The target is a cytidine deaminase from a Flavobacteriales bacterium, a member of the enzyme family that converts cytidine to uridine. The site in question combines exposed strands with neighbouring helices and loops, and the binder is an antibody Fv.

Target sequence: MSQKQIISIELETVADISDLSSEEKNLVLAAKDVATRAYAPYSHFNVGAALLLSDGTIVTGSNQENAAYPSGLCAERVAMFSAGAAFPGKSFTKIAVYAHSAKLDLSTPVTPCGACRQVMAEYEDIHQNAIRVLMASDEKIMAVNGINALLPFRFKMPPKK

Starting antibody: VH: EVQLVESGGGLVQPKGSLKLSCAASGFTFGDYAMNWVRQAPGKGLEWVARILSEILGYATYYADSVKDRFTISRDDSQSMLYLQMNNLKTEDTAMYYCVRLHPQIVTPSDPRETQYWGQGTLVTVSA VL: DIQMTQSTSSLSASLGDRVTISCRASQDIRGNLNWYQQKPDGTVKVLIYYASRLASGVPSRFSGSGSGTDYSLTISNLEQEDIATYFCQQDEGTLWTFGGGTKLEIK

Antibody residues are marked HC (heavy chain) or LC (light chain) and numbered sequentially along each chain, not by an antibody scheme. Unmarked residues belong to the target. All structures and binding effects here come from computer prediction, not laboratory measurement.

At the start, HC CDR3 lies along the target strand containing Ile58 and Thr60, HC CDR2 reaches the helix bearing Glu23 and Asn26, and the LC meets the loops around Asp55 and Lys90. Each variant is compared with the template, the best design up to that point.

## Variant 1: LC G93Q

LC G93Q is predicted to be harmful, so the template stays. LC Gly93, in CDR3, only grazes the target's Ser54 and Asp55. With glutamine, the complex cannot be modelled reliably, leaving no new contacts to interpret. The loop may lack room for a side chain, or need a backbone shape that glycine allows.

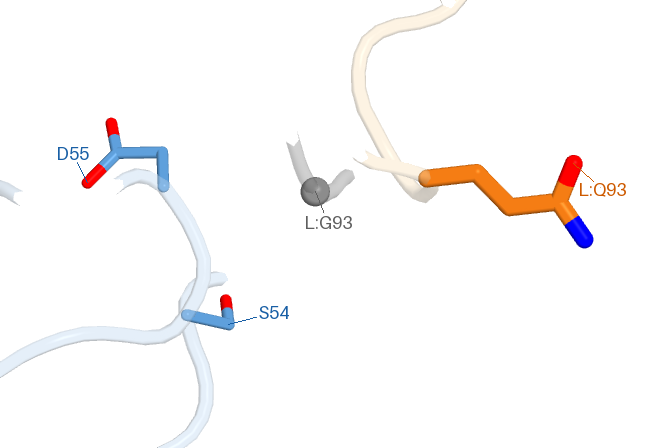
LC G93Q laid onto the template's pose near Ser54 and Asp55, with the old side chain gray, the new one orange and target residues blue. In every panel, a dashed line is a polar contact in that particular model; only those that persist from model to model count as bonds in the text.

## Variant 2: HC E54Y and I105W

Together, HC E54Y and I105W are also predicted to be harmful and are dropped. In the template, the backbone of HC Glu54 in CDR2 hydrogen-bonds to Asn26, while HC Ile105 in CDR3 rests against Ile58. The variant's placement is uncertain. Bulky aromatic rings could crowd this surface, but neither mutation can be blamed individually.

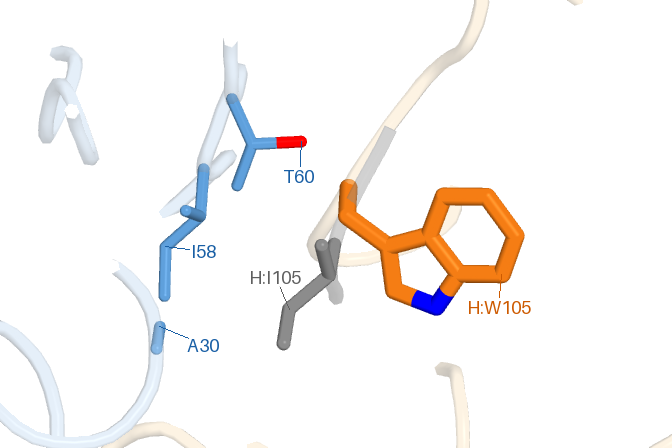
HC I105W with the target's Ala30, Ile58 and Thr60.

## Variant 3: HC I105V

The prediction for HC I105V is helpful, and it becomes the template. Valine keeps the hydrophobic contact with Ile58 while being one carbon smaller, which may let the loop sit more comfortably along the strand. The contacts alone do not explain the gain: HC Glu54 loses its bond to Asn26, and LC Glu92 and LC Thr94 disengage from Ser54 and Asp55.

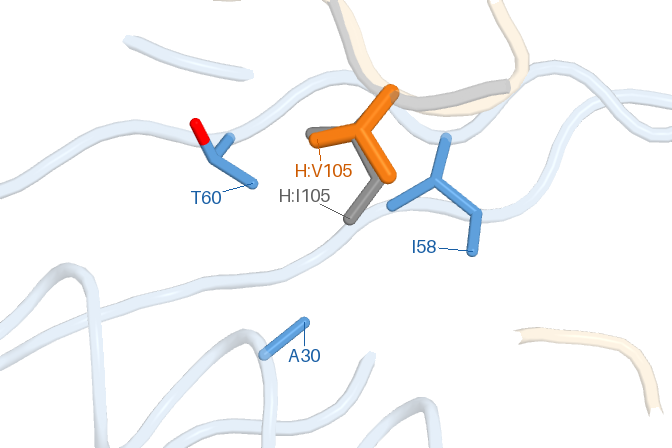
HC I105V beside the target's Ala30, Ile58 and Thr60.

## Variant 4: LC N32T

LC N32T is predicted to be helpful and is carried forward. In CDR1, LC Asn32 hydrogen-bonds to Lys90 and the backbone of Gly89; threonine simply nestles against both. LC Arg30 now bonds to the Gly89 backbone and touches Ile126, and HC Val106 gains contact with Thr57, though LC Tyr50 leaves Gly89. The compact threonine may suit this loop by letting its neighbour do the hydrogen bonding.

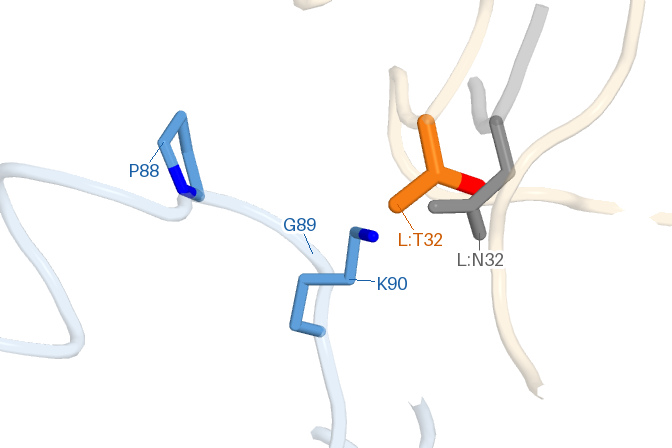
LC N32T with the target's Pro88, Gly89 and Lys90.

## Variant 5: HC P111L

HC P111L comes out as harmless in the prediction, but no better, and the template is unchanged. HC Pro111 in CDR3 has no consistent partner, whereas leucine reaches the nonpolar Ala86 and Phe87. Meanwhile LC Arg30 loses Ile126, which may offset the new packing.

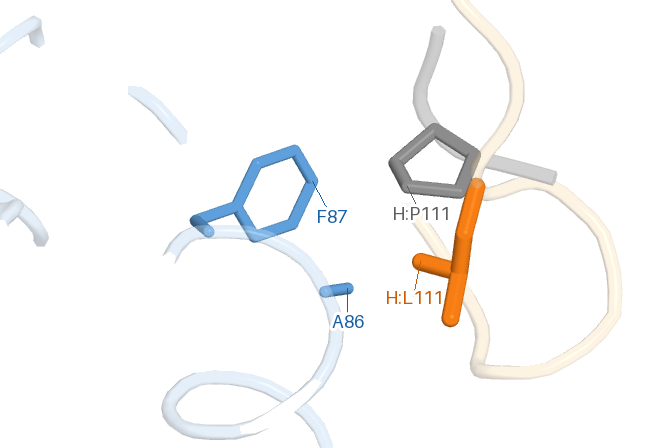
HC P111L near the target's Ala86 and Phe87.

## Variant 6: LC G93S

LC G93S is predicted to be very harmful and is discarded. As with glutamine, glycine's light touch on Ser54 and Asp55 gives way to a complex with no dependable arrangement. Since even small serine fares badly, the position probably needs glycine's backbone freedom or its lack of any side chain.

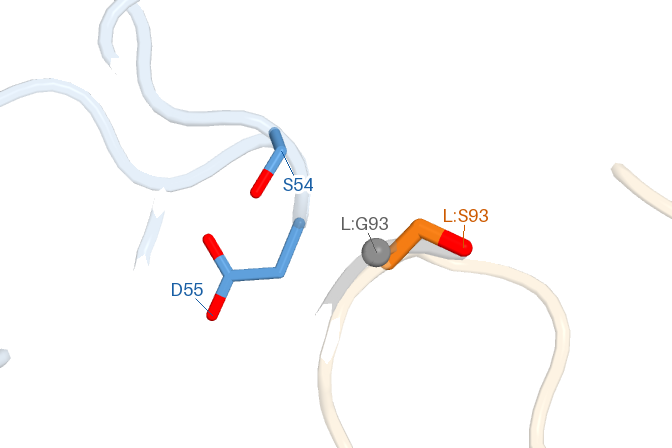
LC G93S next to the target's Ser54 and Asp55.

## Variant 7: HC L56F and V106G

Pairing HC L56F with V106G is predicted to be severely harmful, and the template stands. HC Leu56 sits among Glu23, Leu52, Gly56 and Ile58. HC Val106 lies against Thr57 and Phe87 and pairs its backbone with Ile58. The variant cannot be placed with confidence. Phenylalanine may overfill the leucine's niche, and glycine may strip away packing and loosen the strand pairing; either or both could be responsible.

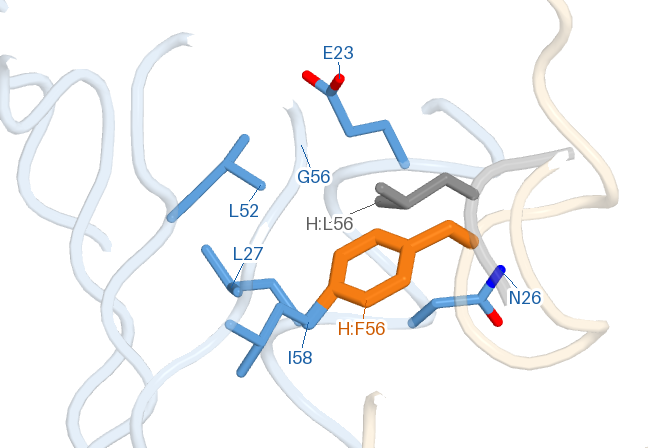
HC L56F among the target's Glu23, Asn26, Leu27, Leu52, Gly56 and Ile58.

## Variant 8: HC G57D and T107S

HC G57D plus T107S is predicted to be helpful, giving a new template. HC Gly57 in CDR2 only skims Ser22, while aspartate presses against it and forms a hydrogen bond, a natural match for a serine hydroxyl. HC Thr107 has no regular contact, and its serine replacement just brushes Thr60. The new bond is a plausible explanation, but the mutations are not tested apart.

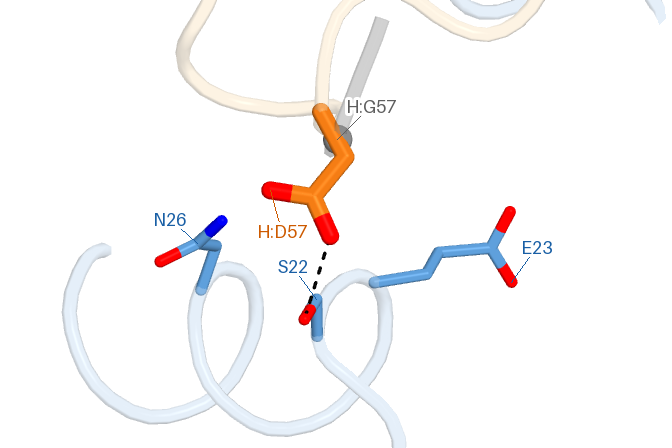
HC G57D with the target's Ser22, Glu23 and Asn26.

## Variant 9: HC P111L and LC T94Y

Combined, HC P111L and LC T94Y are predicted to be helpful, and both are kept. HC Leu111 again reaches Ala86 and Phe87, which proline does not. LC Thr94 touches Asp55 in this template, and the broader tyrosine covers Gly56 too. LC Glu92 gains a hydrogen bond to Ser54, while HC Asp57 loses its packing against Ser22. The leucine's earlier neutrality hints that tyrosine matters, although the template has since changed and the two may cooperate.

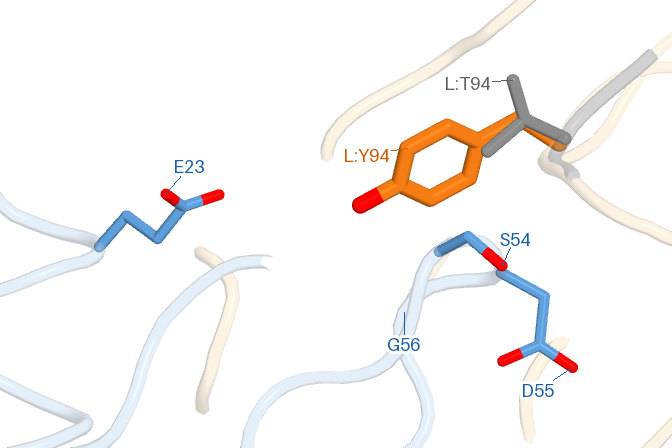
LC T94Y with the target's Glu23, Ser54, Asp55 and Gly56.

## Variant 10: HC L52F

HC L52F is predicted to be harmless, with no real gain, and is not adopted. In CDR2, HC Leu52 hardly reaches Asp55, while phenylalanine lies against Asp55 and Gly56. HC Val106 picks up contact with Thr57, but LC Tyr94 loses Asp55 and LC Glu92 loses its bonds to Ser54 and Ser91. The two aromatic rings may be competing for one small loop.

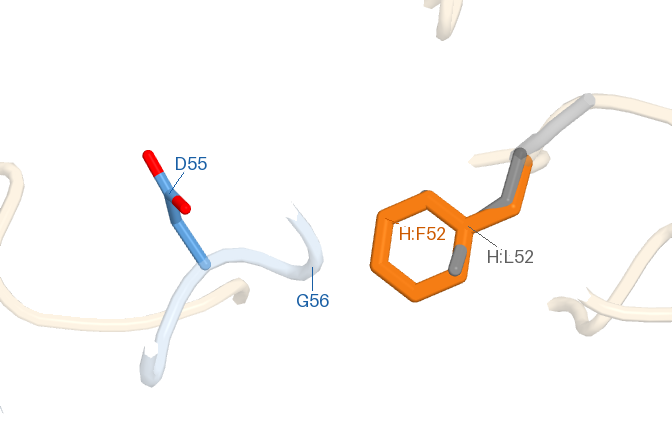
HC L52F beside the target's Asp55 and Gly56.

## Variant 11: HC P108A and LC T32N

The predicted effect of HC P108A with LC T32N is harmful, so neither stays. HC Pro108 rests on Ser82, whereas alanine makes only glancing contact with Ser82 and Thr60. LC Asn32 restores the hydrogen bonds to Gly89 and Lys90 that threonine lacks, but LC Arg30 loses His127 and LC Glu92 loses its bonds to Ser54 and Ser91. This fits the earlier preference for threonine, though losing the rigid proline may also contribute.

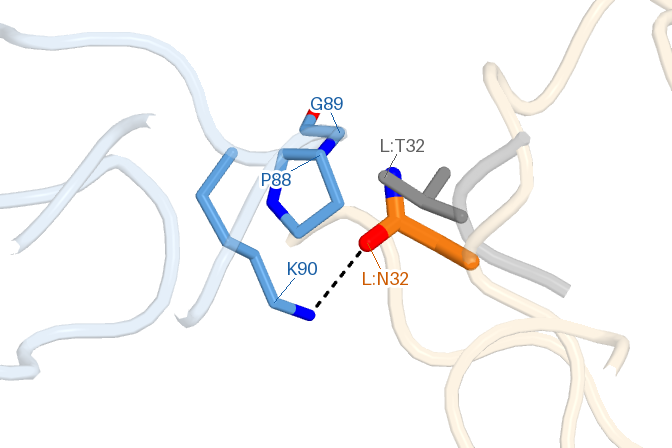
LC T32N with the target's Pro88, Gly89 and Lys90.

## Variant 12: LC R30M and Y50E

LC R30M and Y50E are jointly predicted to be harmful and are set aside. LC Arg30 bonds to the Gly89 backbone and leans on His127; methionine cannot donate that bond and only skims the area. LC Tyr50, in CDR2, covers Phe87, Pro88 and Lys90, while glutamate misses Lys90 despite its opposite charge. Hydrogen bonds from LC Arg53 to Ala85, LC Asp91 to Lys90 and LC Glu92 to Ser54 also vanish. Either mutation might loosen the LC's hold.

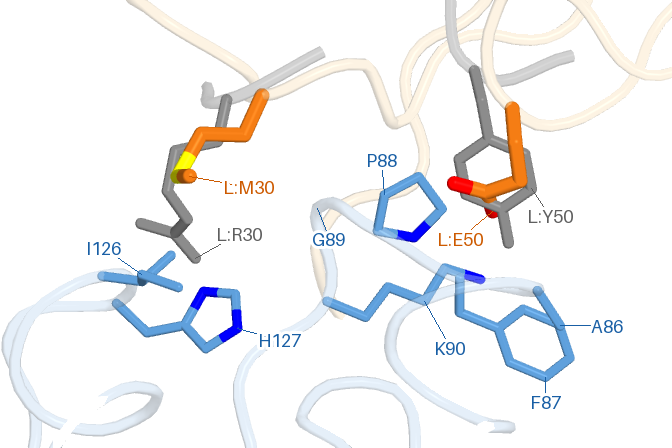
LC Y50E and R30M with the target's Ala86 through Lys90, Ile126 and His127.

## Variant 13: HC T114E and LC L95T

HC T114E with LC L95T is predicted to be helpful, and the pair enters the template. Neither CDR3 position makes lasting contact with the target, before or after. HC Leu56 gains contact with Glu23, but that hardly explains the result; an indirect effect on loop shape is possible.

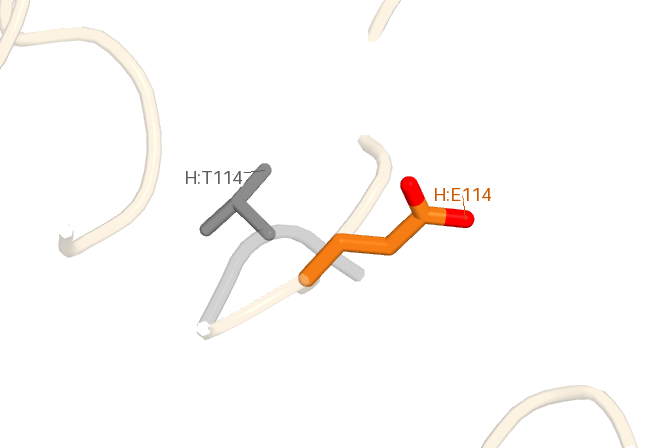
HC T114E, with no target residue close enough to draw.

## Variant 14: HC E113N

Predictions rate HC E113N as helpful, and it is retained. Both glutamate and asparagine touch Phe87, and a neutral amide may suit that aromatic ring better than a negative charge. Elsewhere in CDR3, HC His102 gains a hydrogen bond to the Asp55 backbone, while HC Pro108 leaves Ser82.

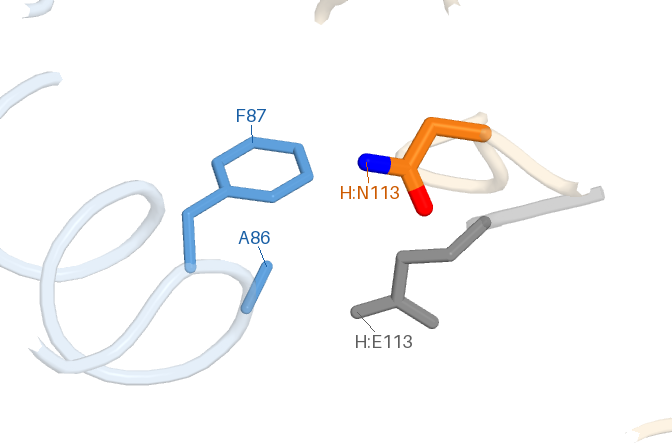
HC E113N near the target's Ala86 and Phe87.

## The final design and what the target wants

Variant 14 is the best overall, with a confidently modelled interface and far better predicted binding than the start. It carries HC G57D, I105V, T107S, P111L, E113N and T114E, plus LC N32T, T94Y and L95T.

Final antibody: VH: EVQLVESGGGLVQPKGSLKLSCAASGFTFGDYAMNWVRQAPGKGLEWVARILSEILDYATYYADSVKDRFTISRDDSQSMLYLQMNNLKTEDTAMYYCVRLHPQVVSPSDLRNEQYWGQGTLVTVSA VL: DIQMTQSTSSLSASLGDRVTISCRASQDIRGTLNWYQQKPDGTVKVLIYYASRLASGVPSRFSGSGSGTDYSLTISNLEQEDIATYFCQQDEGYTWTFGGGTKLEIK

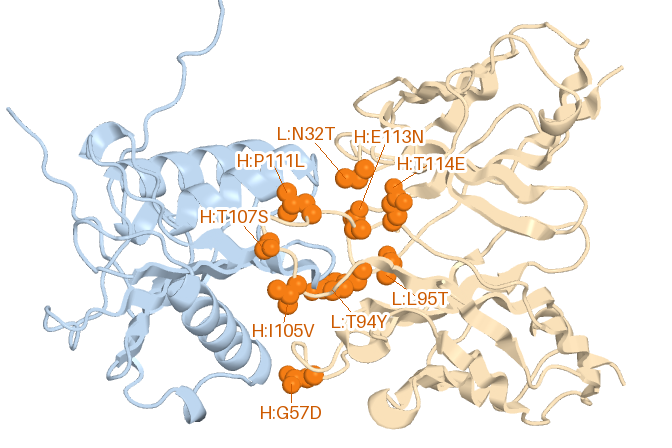
The final complex, with the target pale blue, the antibody pale orange and side chains that differ from the start as orange spheres.

The predictions favor an HC CDR3 that pairs with the target's strand, using the backbones of HC Gln104 and HC Val106 along Ile58 and Thr60. Modest aliphatic side chains surround this pairing: HC Leu56 and HC Val105 against Ile58, and HC Val106 and HC Leu111 against Phe87, where neutral HC Asn113 is also preferred. Polar partners line the edge, with HC Asp57 at Ser22 and HC His102 at Asp55 and Thr57.

Along the Ala85 to Lys90 stretch, the favored arrangement has LC Arg30 and LC Arg53 bonding to backbone, compact LC Thr32 and aromatic LC Tyr50 supplying packing, and LC Asp91 forming a salt bridge with Lys90. LC Tyr94 covers the Ser54 to Gly56 loop.

The clearest thing to avoid is replacing LC Gly93. Paired mutations also caution, less decisively, against aromatic bulk at HC 54, 56 or 105, trimming HC Val106 or HC Pro108, and giving up LC Arg30 or LC Tyr50. Throughout, added contacts do not guarantee better predicted binding, especially when neighbouring contacts are lost.